Variants of a nanobody against replication factor A protein 3

The target is replication factor A protein 3 from the grass family, Poaceae, possibly a single domain of it: MDTSAPSPFVNGETLKTFLGRRVRTVVQVQHNEGGVLLGLSTDGHQLTIRGASGAPEPPHYIEVIGIADSSLSIRAESCTDFGENFDQ

The starting nanobody, numbered sequentially along the chain rather than by an antibody scheme: EVQLVESGGGLVQAGGSLRLFCAASGFTVDDFTMSWLRQAPGKRREWVALIVSEDFIRYADSVKDRFTISRDNAKNTVSLQMNSLKPEDTAIYFCARPGGGNMWSPYEDDQYWGQGTQVTVSS

Modelled complex:
């Protein structure tokens, strides 16, 4: 995957405006069930991350780069595990 | 070509402040997660701060409330304001951007980073 290409940051509210496009977001993992990941976006929406097998357990934060395939879901192409030790 | 050049390091007494700068070329900082890492003598490189967006900024517990990461998209730079410095903050500081190609990567691994800038905090 070409990581030099722009990947606009989205949250749960803005994901729908980028359908079919490569986007970048952060979620806190809520559930990880057989390659389907449910995560809480920065603005509090629950997003479905598909294709993210091997995802960490809750409550890890991850960055997801992938294709927006619905108003609340992303098909993952690359993920970064930030761990659970984040504190704001 | 992706390049990151850190600057602003130096010698400072405990309790003092420094501001580090990271000049990026070959990409736009706003399009990537940007981070600062540091490596003290004899220790592994550790993350210090990261900025994914204005809505997601995170710090290591050891620097929280003392350090502030920011970016200037017009200048294509990332900064680290370091206040209330302690001798244990002595390290080489690196600015980093994800290299990314694997489905799963720890954020400390597989990154582009510069040559670093030395920060030395004397007691």
């Amino acid at each position: 995957m070409d990581t030099s290409a722009p990947s606009p940051f989205v949250n749960g509210e803005t994901l729908k405006t980028f359908l079919g496009r490569r986007v970048r977001t952060v979620v806190q993992v809520q559930h990880n069930e057989g390659g389907v990941l449910l995560g809480l976006s920065t603005d509090g929406h629950q997003l479905t991350i598909r294709g993210a097998s091997g995802a960490p357990e809750p409550p890890h934060y991850i960055e997801v780069i992938g294709i927006a395939d619905s108003s609340l879901s992303i098909r993952a192409e690359s993920c970064t595990d930030f761990g659970e030790n984040f504190d704001q | 070509e992706v390049q990151l050049v850190e600057s602003g390091g130096g010698l400072v007494q405990a309790g003092g402040s420094l501001r580090l700068f990271c000049a990026a070329s070959g990409f736009t900082v706003d399009d990537f997660t940007m981070s600062w890492l540091r490596q003290a003598p004899g220790k592994r490189r550790e993350w210090v701060a990261l900025i994914v967006s204005e809505d997601f900024i995170r710090y290591a517990d050891s620097v929280k409330d003392r350090f502030t990461i920011s970016r200037d998209n017009a200048k294509n730079t990332v900064s680290l304001q370091m206040n209330s410095l302690k001798p244990e903050d002595t390290a080489i500081y690196f600015c980093a951007r994800p290299g990314g190609g694997n489905m799963w990567s720890p954020y400390e691994d597989d990154q582009y980073w510069g040559q670093g800038t030395q920060v030395t905090v004397s007691s």

All structures and changes in binding described here are computed predictions, and none has been checked by experiment.

1. The edit is serine 53 to arginine, in the binder's CDR2. The starting design, which serves as the reference, has no reliable placement on the target, so Ser53 has no assignable contacts. By the model's reckoning, this variant is a weaker binder than the reference. It cannot be placed reliably either, which leaves the result without a structural explanation. Ser53 stays.

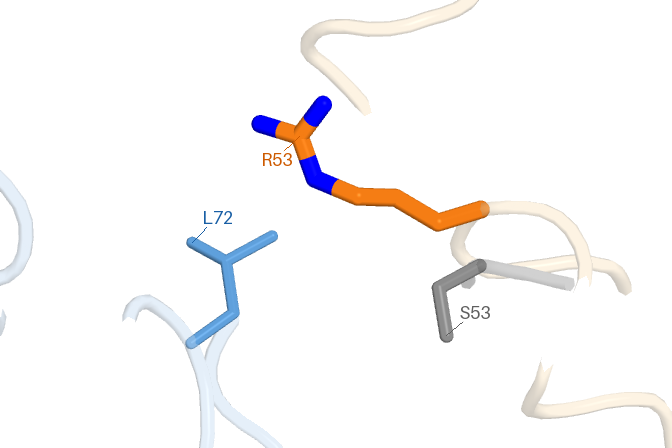
Serine 53 to arginine near target Leu72, with the old binder laid onto the new pose, the old side chain in gray, the new one in orange and the target residue in blue. In every panel, a dashed line is a polar contact in that particular model; the discussion ignores those that don't recur across predictions.

2. This variant changes serine 53 to tyrosine, again with no known contacts for the serine. With this edit, the binder is predicted to grip the target less well than the reference. Its position remains uncertain. Arginine and tyrosine differ in chemistry but are both much larger than serine, so size is a possible cause. The edit is dropped.

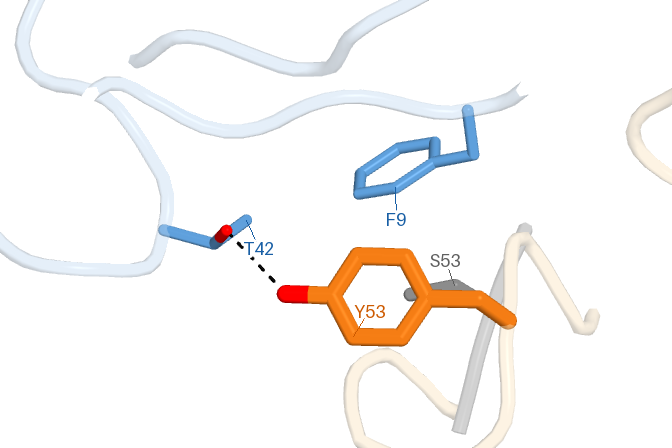
Serine 53 to tyrosine, with target Phe9 and Thr42.

3. The edit is leucine 50 to tyrosine, at another CDR2 position whose partners cannot be read from the reference. What it produces in the model is weaker binding. Tyrosine replaces a branched aliphatic group with a longer ring and a hydroxyl, but without a dependable bound structure there is no telling which feature matters. Leu50 stays.

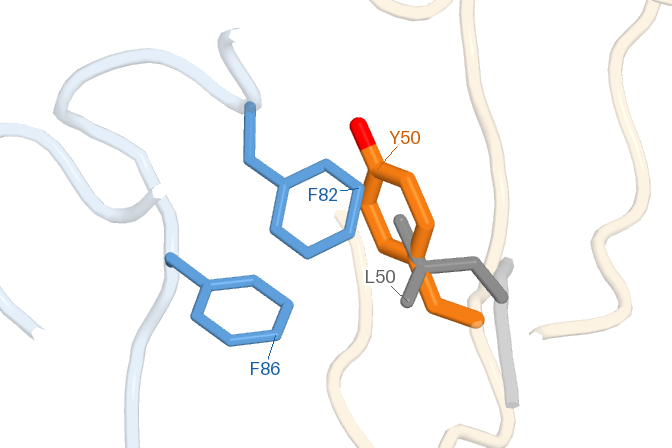
Leucine 50 to tyrosine, with target Phe82 and Phe86.

4. This variant changes proline 106 to tyrosine in CDR3, where the proline's contacts are likewise unknown. Interaction with the target is predicted to be strongly favoured over that of the reference. The binder now takes up a well-defined position, with Tyr106 lying against target Asp81. Proline restricts the backbone and has no amide hydrogen to donate, so replacing it may help the loop fit the target, in addition to whatever the new ring contributes. This variant becomes the reference.

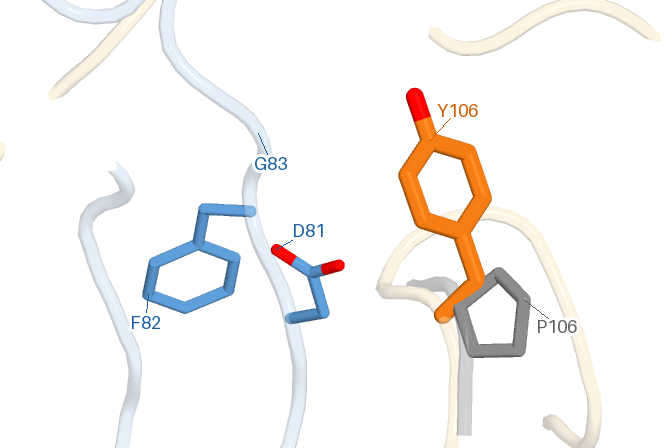
Proline 106 to tyrosine, with target Asp81, Phe82 and Gly83.

5. The edit is valine 52 to histidine in CDR2. Val52 sits against target Phe9, Val26 and Phe82, and its backbone hydrogen-bonds to target Arg24. With histidine introduced, predicted affinity falls sharply, and the model no longer settles on a bound arrangement. A larger, polar ring probably fits poorly among hydrophobic side chains that suit a compact valine. The reference keeps Val52.

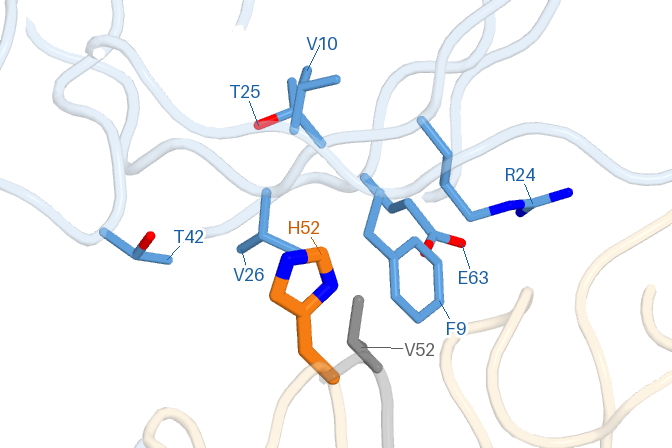
Valine 52 to histidine, with target residues including Phe9, Arg24, Val26 and Glu63.

6. This variant changes glycine 101 to lysine in CDR3. Gly101 only brushes Met1 and Thr3 at the target's N-terminus. The binder with lysine comes out as a weaker predicted hit than the reference. Lys101 keeps just a glancing contact with Thr3, so the long side chain finds no new partner, and the loop may miss the backbone freedom of glycine. Gly101 stays.

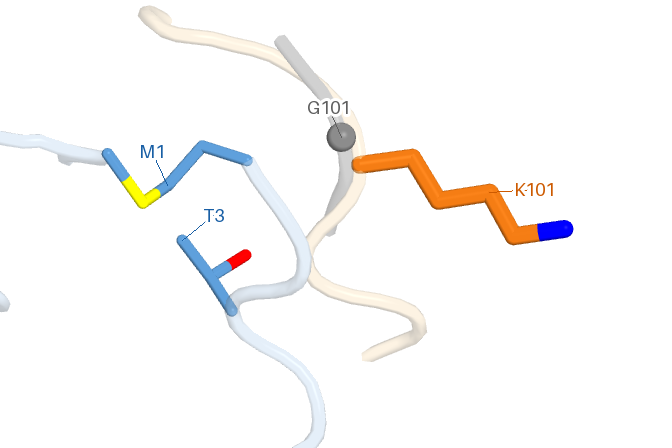
Glycine 101 to lysine, with target Met1 and Thr3.

7. The edit is isoleucine 57 to leucine in CDR2, where Ile57 grazes target Gln88. The model rates this variant a weaker binder than the reference. Leu57 grazes the same residue, but the neighbouring binder Arg58 loses its hydrogen bond to the backbone of target Phe86. The beta-branched isoleucine may help hold this stretch in a shape that positions Arg58, and it is retained.

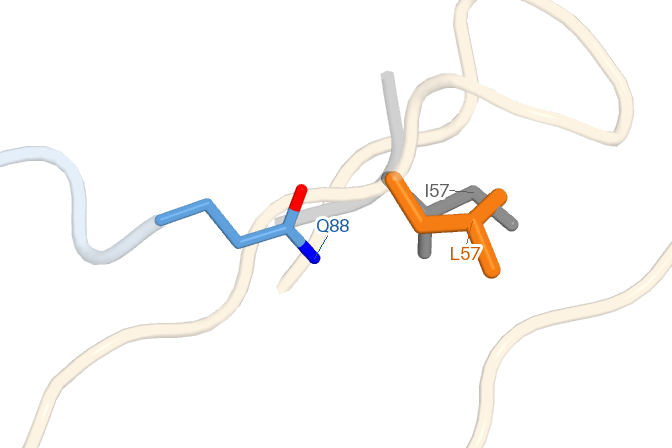
Isoleucine 57 to leucine, with target Gln88.

8. This variant changes threonine 33 to lysine in CDR1. Thr33 hydrogen-bonds to target Glu63. With lysine, the binder is expected to grip the target far less well than the reference, and its placement becomes unreliable. Lysine could in principle pair with the glutamate, but target Arg24 and Phe82 are also nearby, and a positive charge may be hard to accommodate beside an arginine and a hydrophobic surface. The edit is dropped.

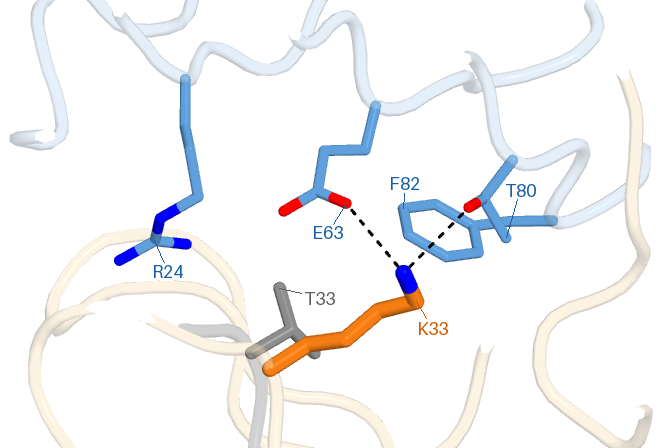
Threonine 33 to lysine, with target Arg24, Glu63, Thr80 and Phe82.

9. The edit is serine 53 to threonine. In the present reference, Ser53 rests against target Phe9. The computed result is weaker binding. Thr53 still touches Phe9, but binder Phe56 loses its contact with target Phe82. This suggests that even one added methyl group shifts CDR2 enough to disturb the packing a few residues along. Ser53 stays.

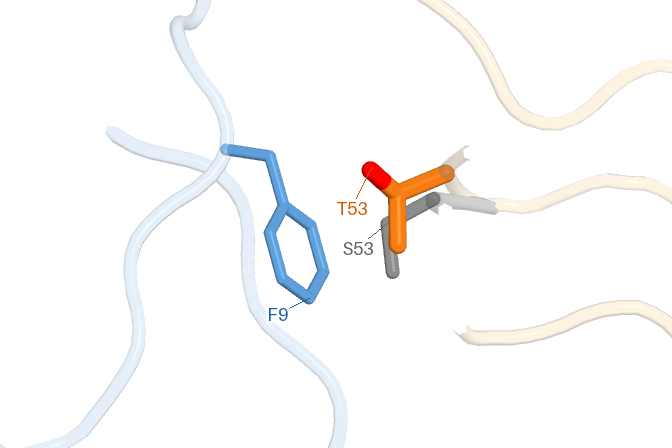
Serine 53 to threonine, with target Phe9.

10. This variant changes serine 53 to phenylalanine, at the same contact with target Phe9. Interaction with the target is predicted to be strongly disfavoured relative to the reference. No trustworthy bound structure emerges, so there is no evidence that the two rings stack. Arginine, tyrosine, threonine and phenylalanine are all larger than serine and all fare worse, which points to limited room. The reference is unchanged.

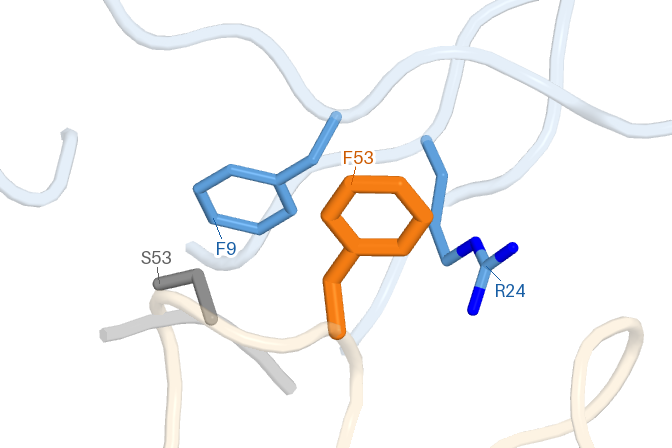
Serine 53 to phenylalanine, with target Phe9 and Arg24.

11. The edit is tyrosine 107 to leucine in CDR3. Tyr107 lies against target Phe82 and Phe86 and shares a backbone-to-backbone hydrogen bond with target Asp81. With leucine introduced, predicted affinity holds about steady. Leu107 touches both phenylalanines, although the backbone bond is no longer seen. Hydrophobic cover seems to matter more here than an aromatic ring. With no clear gain, the reference keeps Tyr107.

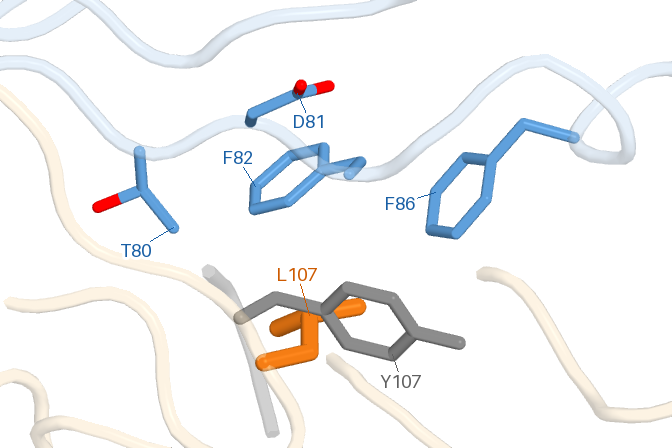
Tyrosine 107 to leucine, with target Thr80, Asp81, Phe82 and Phe86.

12. This variant changes aspartate 55 to glutamate in CDR2. Asp55 makes no consistent contact with the target. The binder with glutamate is a stronger predicted hit than the reference. Glu55 lies against target Phe9, Asn11 and Thr42 and hydrogen-bonds to the latter two. Since the charge is unchanged, the likely reason is reach: one more methylene brings the carboxylate to partners that aspartate falls short of. This variant becomes the reference, carrying Glu55 and Tyr106.

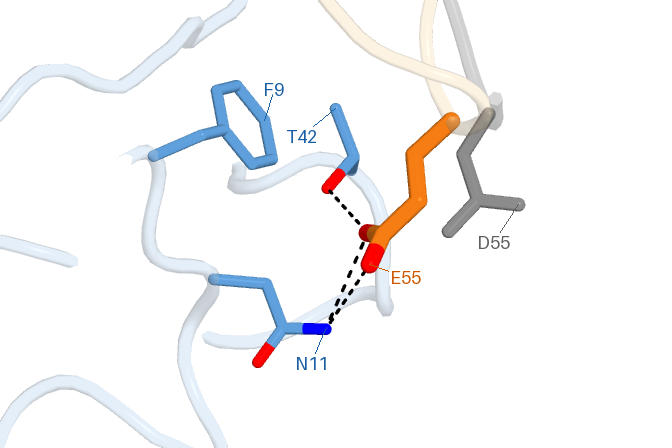
Aspartate 55 to glutamate, with target Phe9, Asn11 and Thr42.

13. The edit is glutamate 55 to glycine, at the residue that touches target Phe9 and hydrogen-bonds to Asn11 and Thr42. What it produces in the model is much weaker binding than the reference. Gly55 has no lasting contact, binder Phe56 comes away from target Phe82, and binder Tyr107 from target Phe86. A new salt bridge between binder Lys64 and target Asp87 does not compensate. The glutamate probably anchors the loop and helps seat the wider interface, and it stays.

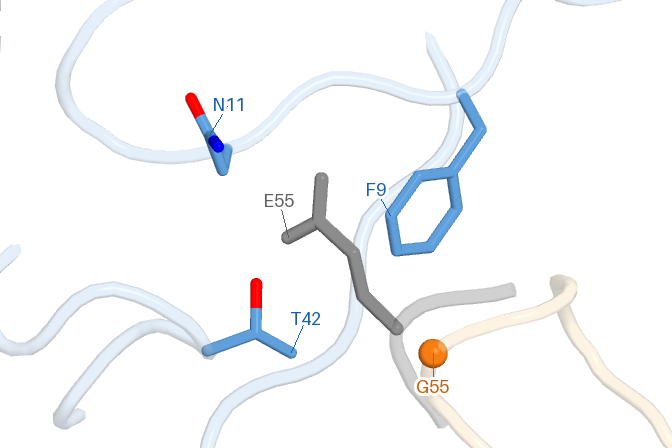
Glutamate 55 to glycine, with target Phe9, Asn11 and Thr42.

14. This variant changes threonine 33 to tyrosine, at the CDR1 residue that hydrogen-bonds to target Glu63. With tyrosine, the binder is predicted to grip the target better than the reference. Tyr33 gives up that bond and settles against target Thr80 and Phe82. Its broad ring apparently gains more from covering this surface than threonine does from the polar contact. This variant becomes the reference, carrying Tyr33, Glu55 and Tyr106.

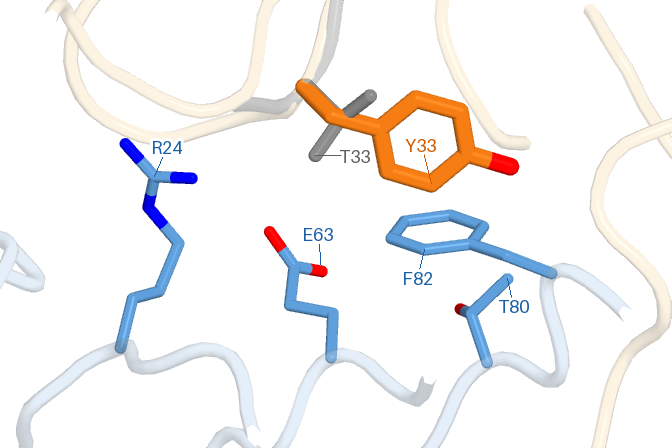
Threonine 33 to tyrosine, with target Arg24, Glu63, Thr80 and Phe82.

15. The edit is phenylalanine 56 to tyrosine in CDR2. Phe56 is surrounded by target Val26, Thr42, Tyr61, Phe82 and Phe86. By the model's reckoning, this variant is a far weaker binder than the reference, and it has no well-defined position on the target. The only addition is a hydroxyl, which probably lacks either room or a hydrogen-bond partner in this largely hydrophobic pocket. Phe56 stays.

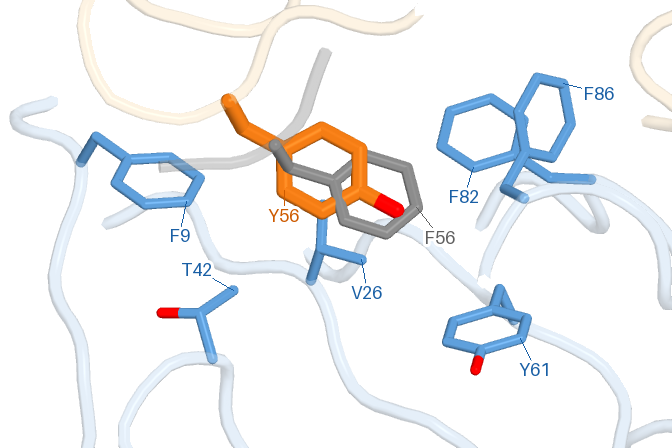
Phenylalanine 56 to tyrosine, with target Phe9, Val26, Thr42, Tyr61, Phe82 and Phe86.

16. This variant changes tyrosine 33 to isoleucine, where the ring lies against target Thr80 and Phe82. Interaction with the target is expected to be strongly disfavoured compared with the reference. Ile33 touches both residues and target Glu63 as well, but binder Asp31 loses its hydrogen bond to the backbone of target Ser7, and binder Phe56 parts from target Thr42. A branched, wholly nonpolar group beside the glutamate may be costly and may shift how both loops sit. Tyr33 stays.

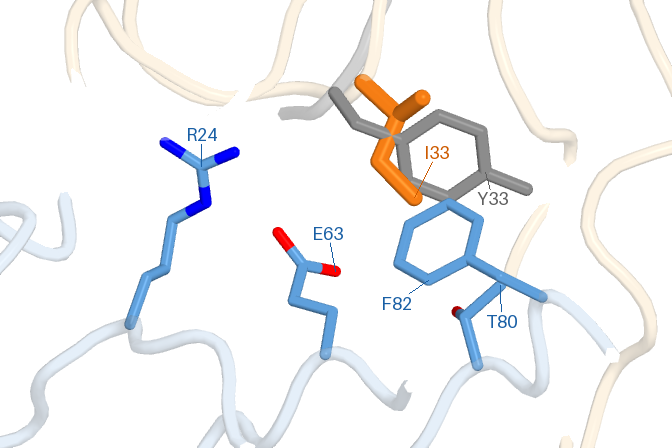
Tyrosine 33 to isoleucine, with target Arg24, Glu63, Thr80 and Phe82.

17. The edit is aspartate 30 to alanine in CDR1. Asp30 hydrogen-bonds to target Arg24 through its backbone. With alanine introduced, computed affinity remains about level with the reference. Ala30 makes the same bond, which needs no particular side chain, so the carboxylate appears to add little despite the nearby arginine. The edit is not carried forward.

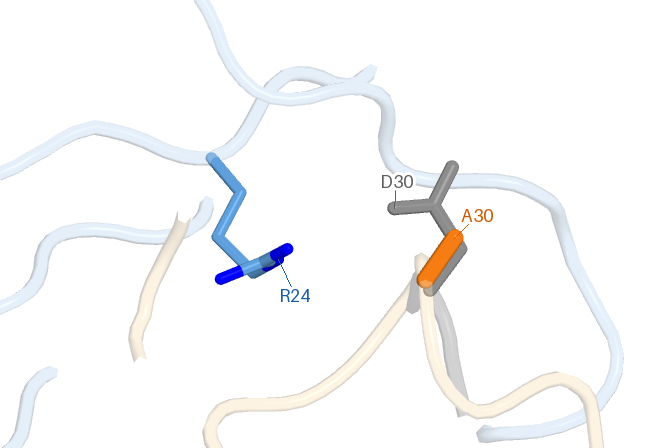
Aspartate 30 to alanine, with target Arg24.

18. This variant changes aspartate 31 to threonine in CDR1. Asp31 touches target Pro6, hydrogen-bonds to the backbone of target Ser7, and bonds to target Arg24 through its own backbone. The binder with threonine is a weaker predicted hit than the reference. Thr31 instead touches target Thr3 and hydrogen-bonds to the backbone of target Ala5. These contacts lie nearer the end of the chain, which may be more mobile and offer a poorer hold. Asp31 stays.

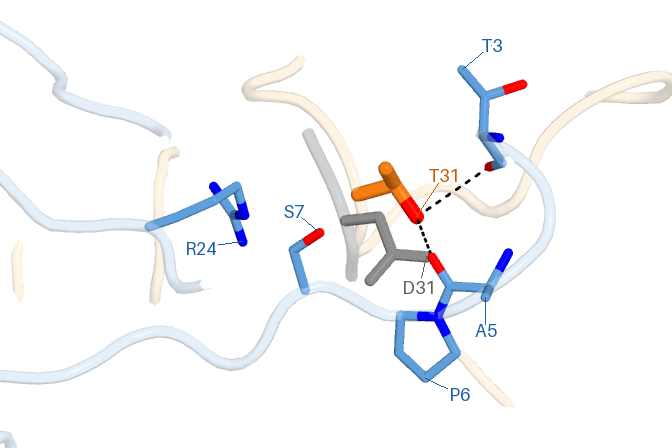
Aspartate 31 to threonine, with target Thr3, Ala5, Pro6, Ser7 and Arg24.

The best design overall is variant 14, which is predicted to bind far better than the start and has a confidently modelled interface. It combines threonine 33 to tyrosine, aspartate 55 to glutamate and proline 106 to tyrosine.

Its sequence: EVQLVESGGGLVQAGGSLRLFCAASGFTVDDFYMSWLRQAPGKRREWVALIVSEEFIRYADSVKDRFTISRDNAKNTVSLQMNSLKPEDTAIYFCARPGGGNMWSYYEDDQYWGQGTQVTVSS

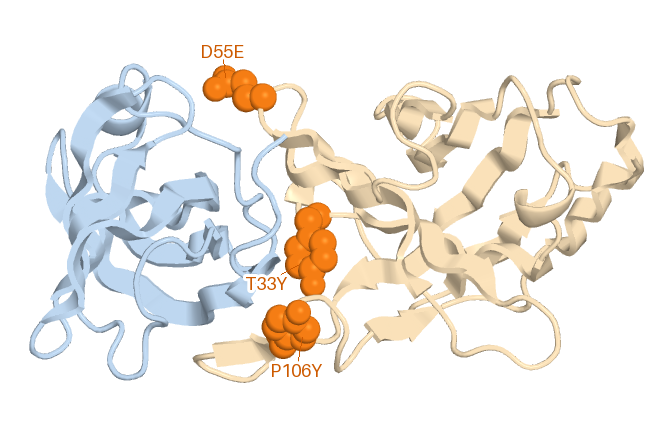
The whole final complex, with the target in pale blue, the binder in pale orange and the side chains that differ from the start, Tyr33, Glu55 and Tyr106, as orange spheres.

Against this target, the predictions favour a binder that covers the hydrophobic surface formed by target Phe9, Val26, Tyr61, Phe82 and Phe86. Binder Val52 and Phe56 sit at its centre, with Tyr33, Trp47, Leu50 and Tyr107 around them. Among the residues tried, binder position 52 does best with a compact nonpolar side chain, 53 with a small one, 56 with a ring lacking a hydroxyl, and 33 with tyrosine. Position 107 accepts either tyrosine or leucine.

Around that core, the predictions favour polar groups of the right length. Binder Glu55 reaches target Asn11 and Thr42, while binder Asp31 and Arg58 bond to the target's backbone. In CDR3, Met103, Ser105 and Tyr107 pair backbone to backbone with the target strand carrying Cys79 and Asp81, and tyrosine is much preferred to proline at binder position 106. Binder Trp104 also makes broad contact, although no variant tests it.

The edits to avoid, according to the predictions, are added bulk at binder position 53, polar rings at 50, 52 or 56, lysine or isoleucine at 33, threonine at 31 and a shortened side chain at 55. Light contact does not make a position free to change: Asp30 tolerates alanine, but the edits at Ile57 and Gly101 both lower predicted binding.